# Interface mutations in an antibody Fv designed against SecB

Target, bacterial preprotein translocase subunit SecB: MASIGFKTYNFNHISYSKNKELDIENVDTFEVNSDFSAKVAFENEEAYIIMDCQIGNNKPNCPFIINMQLTGVFDIEYENDVEDKNSLKILLTQNAIAILYPYIRSLVSDLTSKANMFDTFIMPVVNVAKMMEENNRIEIVGLDKK

Starting Fv, numbered sequentially along each chain: VH: QVQLQESGPGLVAPSQSLSITCTVSGFSLTENNVNWVRQPPGKGLEWLGMIDYNGVEFYNSALKSRLSISKDNSKSQVFLKMNSLHTDDTARYYCARSENYPLLYWGQGTTVTVSS VL: DIVLTQSPASLSASVGETVTITCRASGNIYIALAWYQQKQGKSPQLLVYYAKFLVDGVPSRFSGSGSGTQYSLKINSLQPDDFGSYYCQHVTLESTFGGGTKLEIK

Here is the predicted structure of the unmutated complex.
């Protein structure tokens, strides 16, 4: 069976903007939705997880829009010289994403707190990998060359 | 079948505004992102901006003050507007659907000449 | 901001030769790079995404490689249809393109 080790991460893009379409006079409560997607690329002993997310949107009841692209880098360790692509796929689409999500969650908290325009937004503790999988938002690149 | 087609004015005077329409078919604008890219004659590609499936707009920071991207999901149309045209804005203008950020599907492009 | 520098700017080669085009990023882009081919008078076409993965239908004589700040597109056994311009792209929210490499028949 294979195992993965978290090596490092990098935010390729971070942005925060007020939503110019916010209708503050006619909104009782703010609604902040999130969209996530991921690409999983691996070859030999290294894997890359590229997560894209948008927190908020341009609807009249949303106060801000945050966009992020995060790349996580993982090492792959093969045991007994047996490559199990299905086991590795599960590790990368489930466990690796679960390792990366808290970095996004922390940054959203920091960005909204530091912007100091609205209450700090705390993203929920959820299985974001499962949510993305159920909505076909995870693409695996290079696992089975087409 | 995914298709994108640009329609623009051809010739525009300096200091005026450019408006280009990208008409798409074979996919929904509520599920896909559309980008604008231009190419001056004999030169390279320059990304102008994108409107995502949620309607959020992103622009090339060097051109942001002159650009506006909008869309009409029900008409399957994306619009590019550029103000305060210069002769340097003469280019072939493309719309393209991205797969996240790689641009997999391109229109044929439309040539816009900025000249008196 | 990430700047992509392609080299060479222009390259002459004969059919059957193997060529390599490079793209250097001003900072680590973690394989977030695409390659495009543009034949004269045509729209660009995506060849490679995430540094090394070929789009379906692209001939296997094309290969992408690289990591960090250094990336390459290699074309083995050039065919007449391969002549044109090649562009790299940083695949991120605010995309940027390299300056291009023109591949001409010798």
């Amino acid at each position: 069976m294979a195992s993965i080790g978290f090596k490092t991460y990098n935010f390729n893009h971070i942005s925060y903007s007020k939503n110019k379409e916010l209708d503050i006079e006619n909104v009782d409560t703010f609604e902040v939705n999130s969209d996530f997607s991921a690409k999983v690329a691996f070859e030999n002993e290294e894997a890359y997880i590229i997560m894209d997310c948008q927190i908020g949107n341009n609807k009249p009841n949303c106060p801000f829009i945050i966009n992020m692209q995060l790349t996580g880098v993982f090492d792959i360790e093969y045991e007994n010289d047996v490559e199990d692509k299905n086991s590795l796929k599960i590790l990368l689409t489930q466990n690796a994403i679960a390792i990366l999500y808290p970095y996004i969650r922390s940054l959203v908290s920091d960005l909204t707190s530091k912007a100091n325009m609205f209450d700090t937004f705390i993203m929920p503790v959820v299985n974001v990998a499962k949510m993305m999988e159920e909505n076909n938002r995870i693409e695996i690149v290079g696992l089975d060359k087409k | 079948q995914v298709q994108l087609q640009e329609s623009g004015p051809g010739l525009v005077a300096p200091s005026q505004s450019l408006s280009i329409t990208c008409t798409v078919s074979g996919f929904s604008l509520t599920e896909n992102n559309v980008n604008w890219v231009r190419q001056p004659p004999g030169k390279g590609l320059e990304w102008l901006g994108m409107i995502d499936y949620n309607g959020v707009e992103f622009y090339n920071s060097a051109l942001k003050s002159r650009l506006s991207i909008s869309k009409d999901n029900s008409k399957s149309q994306v619009f590019l507007k550029m103000n305060s045209l210069h002769t340097d804005d003469t280019a072939r203008y493309y719309c393209a659907r991205s797969e996240n950020y790689p641009l997999l599907y391109w229109g044929q492009g439309t040539t816009v000449t900025v000249s008196s | 901001d990430i700047v992509l520098t392609q080299s060479p700017a222009s390259l002459s080669a004969s059919v059957g030769e193997t060529v390599t085009i490079t793209c250097r990023a001003s900072g680590n882009i973690y394989i977030a790079l695409a390659w495009y081919q543009q034949k004269q008078g045509k729209s660009p076409q995506l060849l490679v995404y995430y540094a090394k993965f070929l789009v379906d239908g692209v001939p296997s004589r094309f290969s992408g490689s690289g990591s960090g700040t250094q990336y390459s597109l290699k074309i083995n056994s050039l065919q007449p249809d391969d002549f044109g311009s090649y562009y790299c792209q940083h695949v991120t929210l605010e995309s940027t393109f390299g300056g291009g490499t023109k591949l001409e028949i010798k």

All structures and effects on binding were computed rather than measured.

## 1. Heavy F58N and Y101R

Heavy F58N and Y101R together were predicted to impair binding severely relative to the starting design, which remained the template. In CDR-H2, Phe58 had packed against target Asn67, while Tyr101 in CDR-H3 had hydrogen-bonded to target Asp52 and lain against it and Gln69. The mutant could not be placed reliably on SecB. Arginine can pair with aspartate, but that possibility apparently did not compensate for removing two aromatic rings.

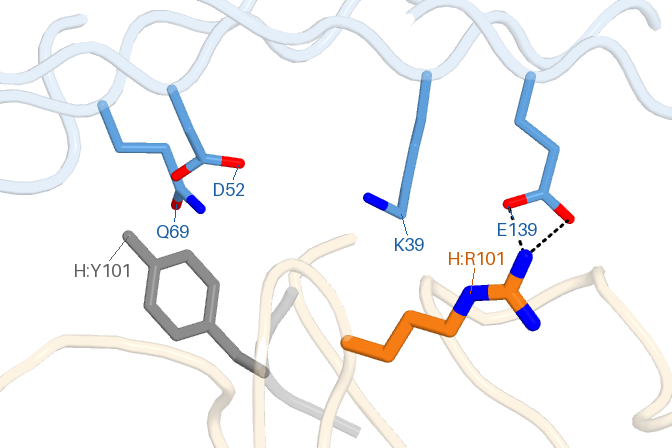
Heavy Y101R with target Lys39, Asp52, Gln69 and Glu139, showing the old side chain in gray, the new one in orange and the target residues in blue. In every panel, a dashed line is a polar contact in that particular model; only those that persist from model to model count as bonds in the text.

## 2. Light I31A and F53T

Light I31A with F53T was strongly disfavored by the calculation. Ile31 in CDR-L1 had rested on target Tyr48, and Phe53 in CDR-L2 had covered target Ala41, Val141 and Gly142. No dependable binding mode emerged. Both mutations shrank hydrophobic side chains, so lost nonpolar packing was a plausible cause, although their shares could not be separated.

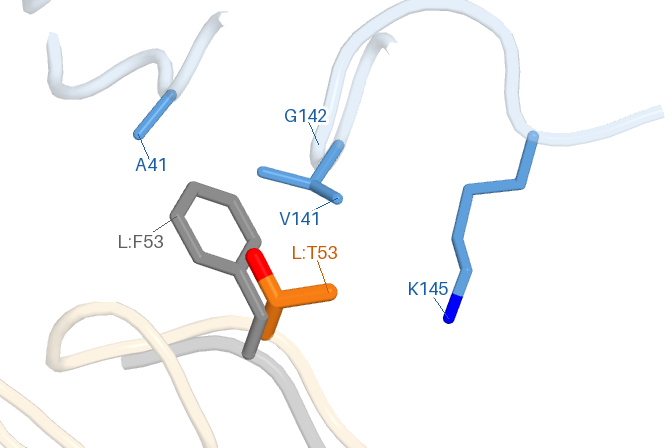
Light F53T with target Ala41, Val141, Gly142 and Lys145.

## 3. Heavy Y53W and N54S

With heavy Y53W and N54S, both in CDR-H2, the modelled interaction got weaker. Tyr53 had hydrogen-bonded to target Asp35, and Asn54 to target Gln54 and, through a backbone bond, Asn58. In a shifted pose, Trp53 instead lay against target Asn57, Asn58 and Ile65, and Ser54 only grazed Lys20. Heavy Asp52, Val56 and Phe58 also lost their partners, which new packing elsewhere apparently failed to offset.

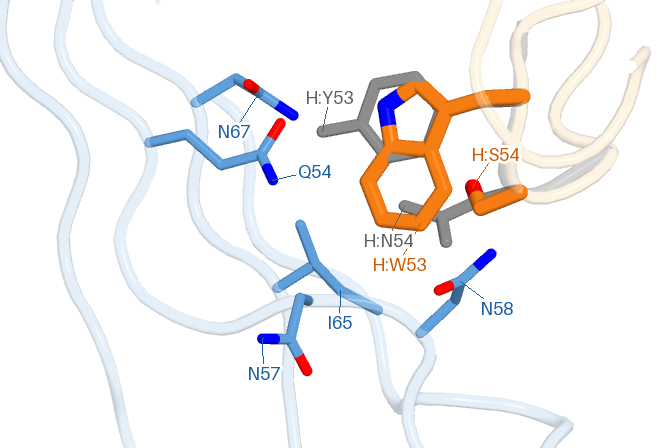
Heavy Y53W and N54S with target Gln54, Asn57, Asn58, Ile65 and Asn67, the old binder overlaid on the new pose.

## 4. Heavy D52S and light F53P

The combination of heavy D52S and light F53P was far inferior by the score. It removed the CDR-H2 carboxylate that had hydrogen-bonded to target Gln54 and the CDR-L2 ring over target Ala41, Val141 and Gly142. The resulting placement was too uncertain to interpret. Serine's shorter reach or proline's smaller surface and constrained backbone could have been responsible.

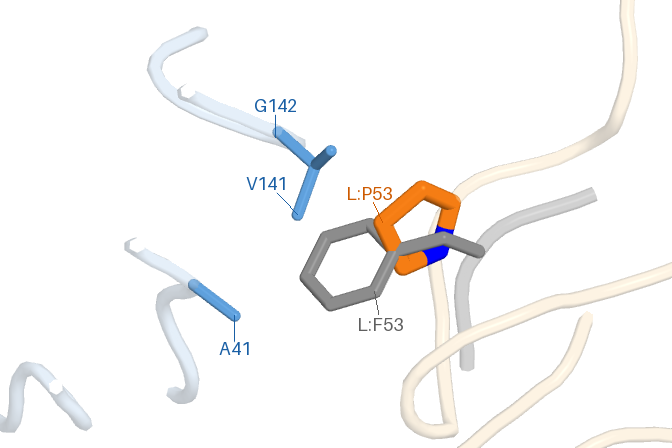
Light F53P with target Ala41, Val141 and Gly142.

## 5. Heavy N54T and Y101R

Heavy N54T paired with Y101R was predicted to diminish binding greatly. The mutations replaced the amide bonded to target Gln54 and the ring lying on target Asp52 and Gln69, and no credible complex was obtained. Y101R was shared with mutant 1, casting suspicion on the arginine, but it was never tested alone.

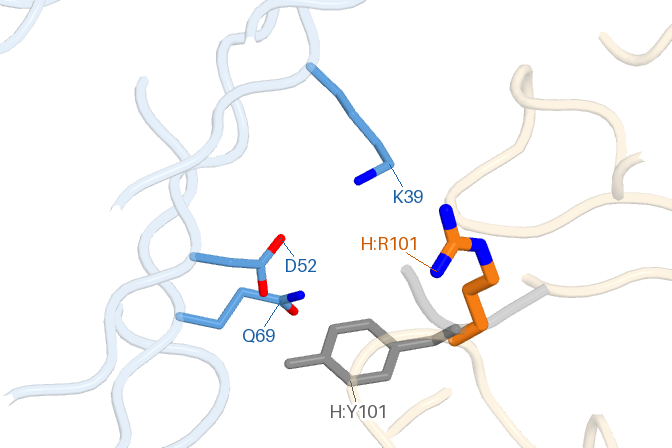
Heavy Y101R with target Lys39, Asp52 and Gln69.

## 6. Heavy N54Y and N100D

The calculation heavily disfavored heavy N54Y with N100D. Asn54 had bonded to target Gln54 and Asn58, and Asn100 in CDR-H3 had packed against target Lys39. The model did not settle on a trustworthy arrangement. Aspartate might have complemented the lysine, but it also brought negative charge near target Asp52; either this or the bulk of Tyr54 could have disturbed the interface.

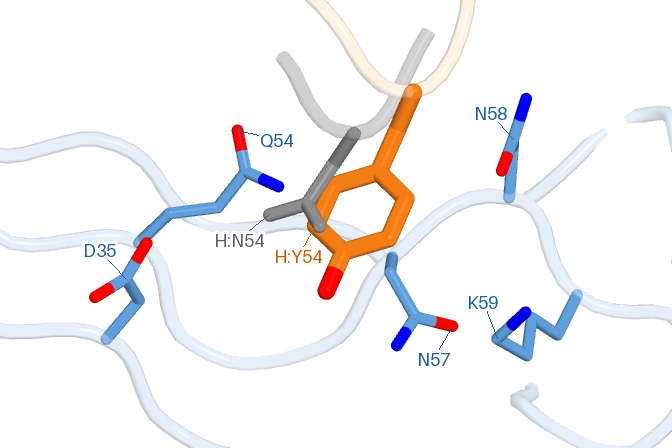
Heavy N54Y with target Asp35, Gln54, Asn57, Asn58 and Lys59.

## 7. Light Y30L

Light Y30L was predicted to improve binding, and this mutant became the template. The CDR-L1 tyrosine had packed against target Asn10, Thr71 and Val73; leucine kept these contacts and added Tyr9. A compact aliphatic side chain probably fitted this partly nonpolar strand surface better. Elsewhere, heavy Asn100 gained a hydrogen bond to target Asp52, while light Lys52 stopped packing against target Glu43.

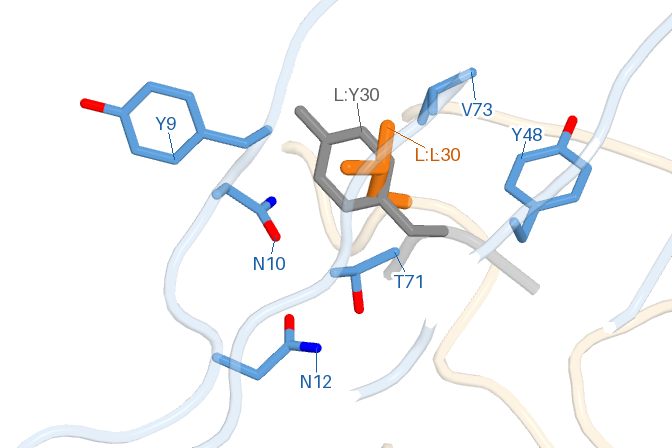
Light Y30L with target Tyr9, Asn10, Asn12, Tyr48, Thr71 and Val73.

## 8. Light L30R

Light L30R made the modelled interaction much weaker and was discarded. Arginine hydrogen-bonded to target Asn10 and packed against Tyr48, Thr71 and Val73, but no longer against Tyr9. Heavy Glu57 also formed a salt bridge with target Lys20. The contacts alone did not explain so large a loss, which may have reflected the cost of partly burying a charge beside nonpolar residues.

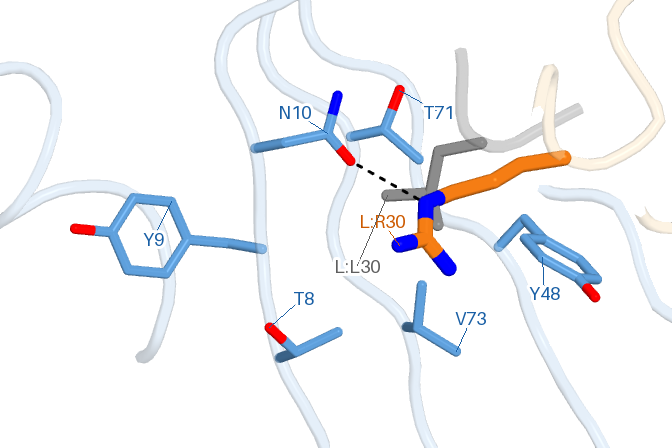
Light L30R with target Thr8, Tyr9, Asn10, Tyr48, Thr71 and Val73.

## 9. Heavy N100S and light A32L

Heavy N100S together with light A32L was superior by the score, and both were carried forward. In CDR-L1, Ala32 had scarcely reached target Asn12, whereas leucine packed against Asn12 and Ile50, plausibly filling a gap. Ser100 gave up the hydrogen bond to target Asp52 and only brushed it and Lys39.

Heavy Tyr53 gained packing on target Asp35 and a hydrogen bond to Arg137. Heavy Asn54 traded its backbone bond with target Asn58 for a bond to Asp35, and light Leu30 left target Tyr9. Neither mutation could be credited individually.

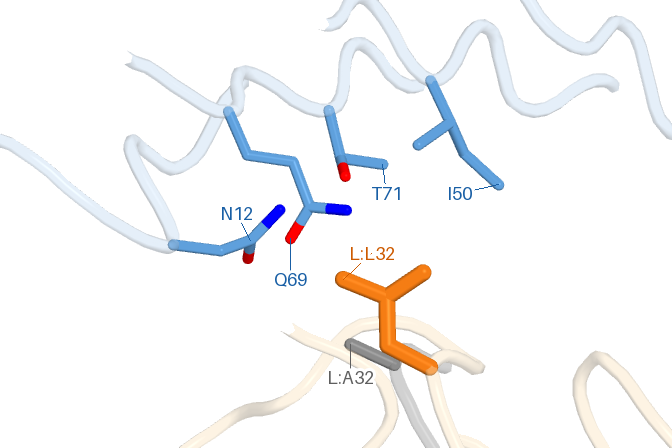
Light A32L with target Asn12, Ile50, Gln69 and Thr71.

## 10. Heavy N54F and light L93I

Heavy N54F with light L93I was predicted to impair binding. Phenylalanine packed against target Asp35 but could not reproduce the asparagine's hydrogen bonds to Asp35 and Gln54. Heavy Asp52 also lost its bond to target Gln54, and heavy Tyr53 its packing on target Asp35. In CDR-L3, Ile93 preserved the leucine's contacts with target His13 and Asn67, making CDR-H2 the likelier source of the decline.

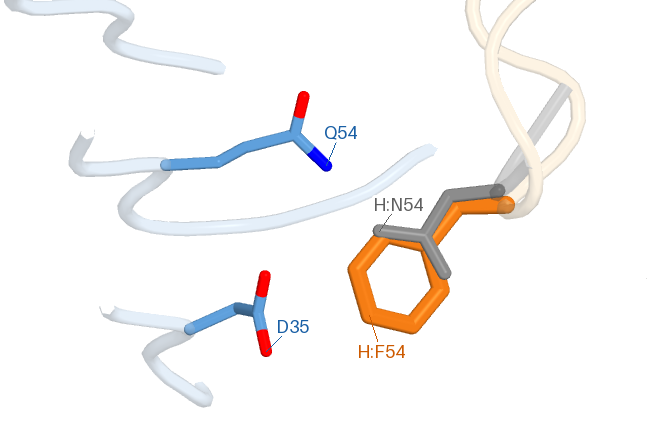
Heavy N54F with target Asp35 and Gln54.

## 11. Heavy N54Y

On its own, heavy N54Y was disfavored by the calculation. Tyrosine packed against target Asp35, Gln54 and Asn57 and made a backbone hydrogen bond with Asn58, while light Leu30 picked up target Tyr48. However, the asparagine's bonds to target Asp35 and Gln54 disappeared. This polar patch seemed to reward a well-placed amide more than broader contact.

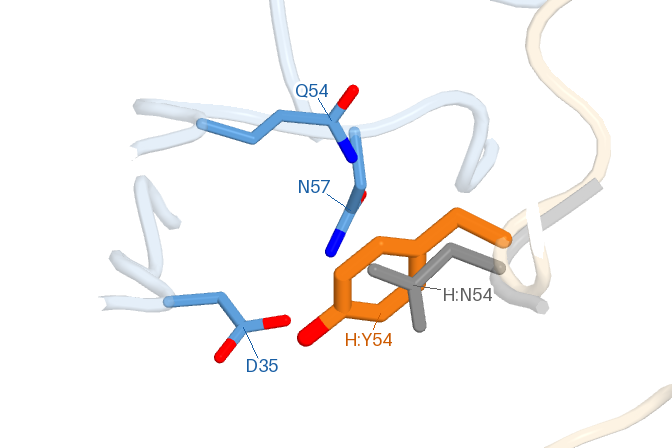
Heavy N54Y with target Asp35, Gln54 and Asn57.

## 12. Light L93D

Light L93D was predicted to diminish binding sharply. Leucine had spanned target His13 and Asn67, whereas aspartate retained only His13. Beyond the lost packing, the penalty probably came from drawing a carboxylate out of water without giving it a hydrogen bond or salt bridge in return.

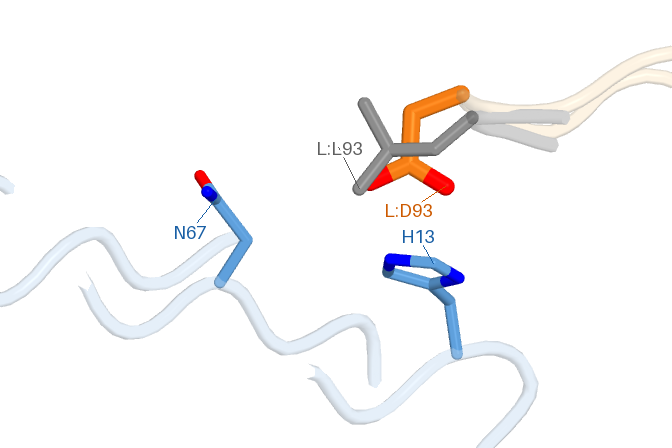
Light L93D with target His13 and Asn67.

## 13. Heavy Y101H and light L32F

A mutant carrying heavy Y101H and light L32F proved far inferior by the score. The shorter His101 kept no stable contact with SecB, forfeiting the tyrosine's interactions with target Asp52 and Gln69. Phe32 retained target Asn12 and Ile50 and extended to Gln69 and Thr71. Meanwhile, the backbone hydrogen bond between light Asn28 and target Asn10 was lost, as was the bond between light Thr92 and target Gln69. Either mutation could have contributed.

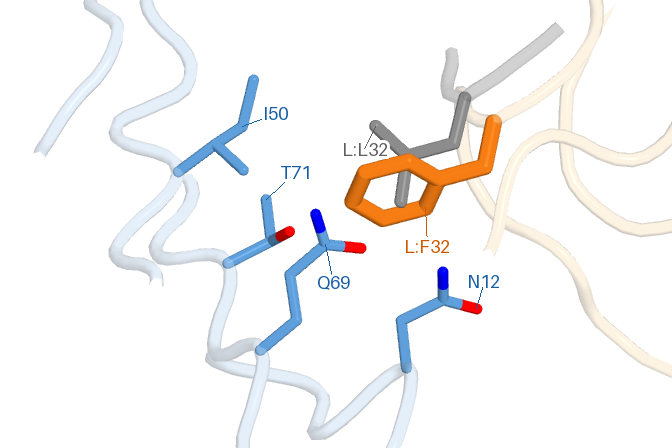
Light L32F with target Asn12, Ile50, Gln69 and Thr71.

## 14. Heavy G55W and V56P

The modelled interaction weakened with heavy G55W and V56P. Both CDR-H2 positions had only skimmed the target; Trp55 now packed against target Asn58 and Pro56 against Ile65. Heavy Asn54 gained packing, and heavy Ser100 bonded to target Asp52. However, heavy Tyr53, Asn54 and Phe58 lost interactions with target Arg137, Asp35 and Asn67, respectively. Removing glycine and introducing proline may have restricted the loop to a less suitable shape.

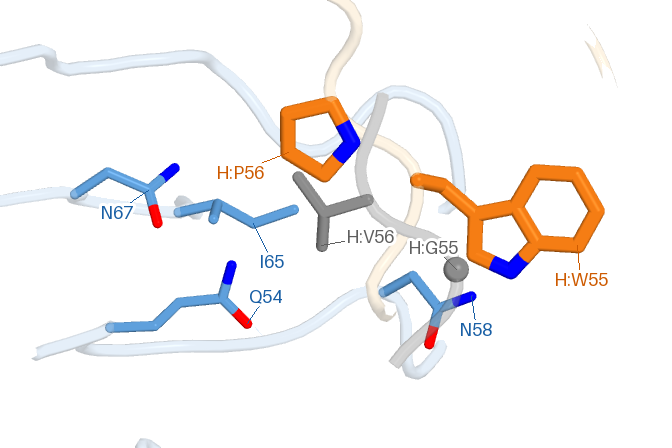
Heavy G55W and V56P with target Gln54, Asn58, Ile65 and Asn67.

## 15. Light L32F and L54I

Light L32F combined with L54I was predicted to impair binding. Position 54 in CDR-L2 stayed at the fringe, near target Lys145, with either side chain. Phe32 again added target Gln69 and Thr71 to its contacts, and the hydrogen bonds of light Asn28 and Thr92 again disappeared. Heavy Tyr101 also stopped packing against target Asp52. The losses shared with mutant 13 suggested that the ring crowded its neighbors.

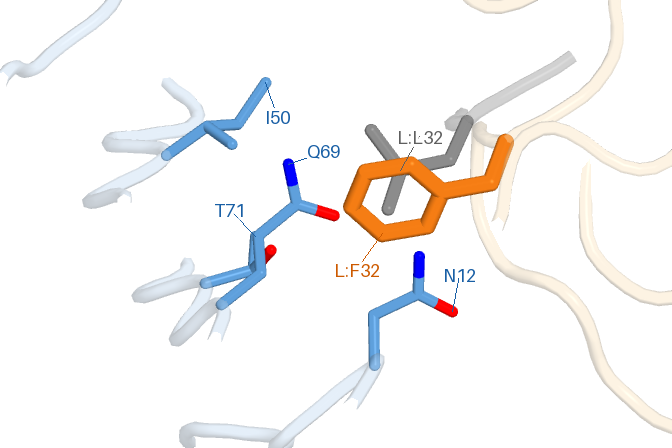
Light L32F with target Asn12, Ile50, Gln69 and Thr71.

## 16. Light K52S and V91L

Light K52S and V91L jointly were predicted to boost binding and were adopted into the template. In CDR-L2, Ser52 hydrogen-bonded to target Glu43, against which the lysine had merely packed in the preceding template. In CDR-L3, Leu91 made a backbone hydrogen bond with target Gln69, which valine had hardly contacted, suggesting a better-seated loop. Heavy Val56, light Leu30 and light Glu94 gained packing on target Gln54, Tyr48 and His13, respectively. The benefit could not be divided between the mutations.

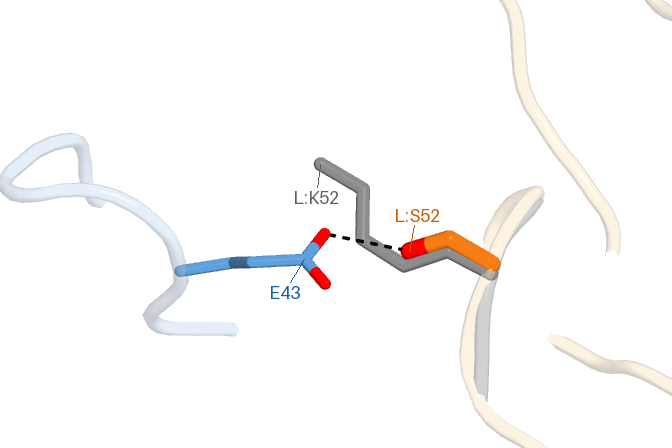
Light K52S with target Glu43.

## 17. Light L30R and T92P

With light L30R and T92P, the modelled interaction became much weaker, and the template was kept. Arg30 hydrogen-bonded to target Asn10 and packed against Tyr48 and Thr71 but lost Val73. Pro92, lacking threonine's hydroxyl and backbone NH, no longer bonded to target Gln69. Light Asn28, light Leu32 and heavy Val56 also lost contacts, although heavy Ser100 gained target Lys39 and Glu139. L30R alone had been strongly disfavored in mutant 8, so the proline's share remained uncertain.

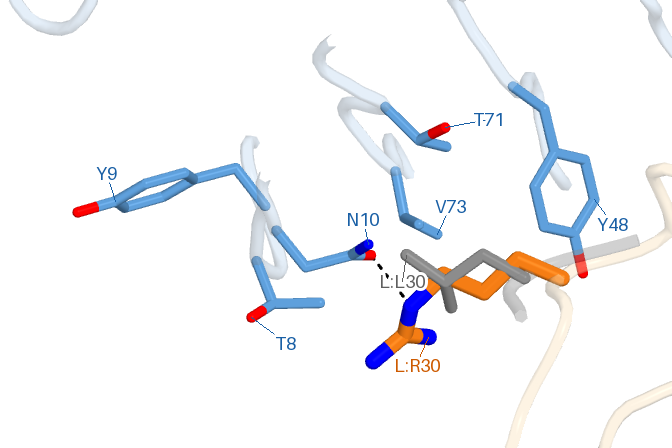
Light L30R with target Thr8, Tyr9, Asn10, Tyr48, Thr71 and Val73.

## Resulting design and target preferences

The best design was mutant 16, carrying heavy N100S and light Y30L, A32L, K52S and V91L. It was far superior to the starting Fv by the score, and its interface was modelled with confidence.

Final sequence: VH: QVQLQESGPGLVAPSQSLSITCTVSGFSLTENNVNWVRQPPGKGLEWLGMIDYNGVEFYNSALKSRLSISKDNSKSQVFLKMNSLHTDDTARYYCARSESYPLLYWGQGTTVTVSS VL: DIVLTQSPASLSASVGETVTITCRASGNILILLAWYQQKQGKSPQLLVYYASFLVDGVPSRFSGSGSGTQYSLKINSLQPDDFGSYYCQHLTLESTFGGGTKLEIK

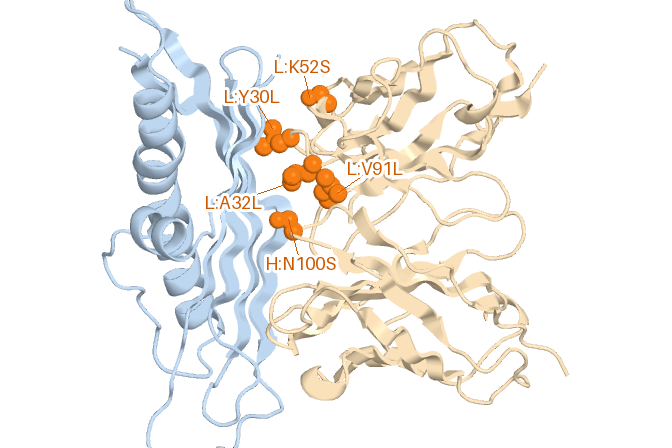
The whole final complex, with the target in pale blue, the binder in pale orange and side chains that differ from the start as orange spheres.

On the light chain, the predictions favored medium-sized aliphatic residues against the target's strands: Leu30 on Asn10, Tyr48, Thr71 and Val73, Leu32 on Asn12 and Ile50, and Leu93 on His13 and Asn67. Light Ile31 on target Tyr48, Tyr50 on Lys39 and Ile50, and Phe53 on Ala41, Val141 and Gly142 were retained, though never tested singly. Hydrogen bonds accompanied this packing, from light Ser52 to target Glu43, light Leu91 and Thr92 to Gln69, and light Asn28 to Asn10.

On the heavy chain, the predictions favored keeping the polar CDR-H2 network, with Asp52, Tyr53 and especially Asn54 engaging target Asp35, Gln54 and Arg137. The best design also kept the aromatic rings of heavy Phe58 on target Asn67 and heavy Tyr101 on target Asp52 and Gln69.

The clearest changes to avoid, each disfavored alone, were arginine at light 30, aspartate at light 93 and tyrosine at heavy 54. Paired mutations also argued, less directly, against phenylalanine at light 32, proline in the contacting loops and replacement of heavy Tyr101 or light Phe53. Added bulk was generally disfavored when it came at the expense of existing hydrogen bonds.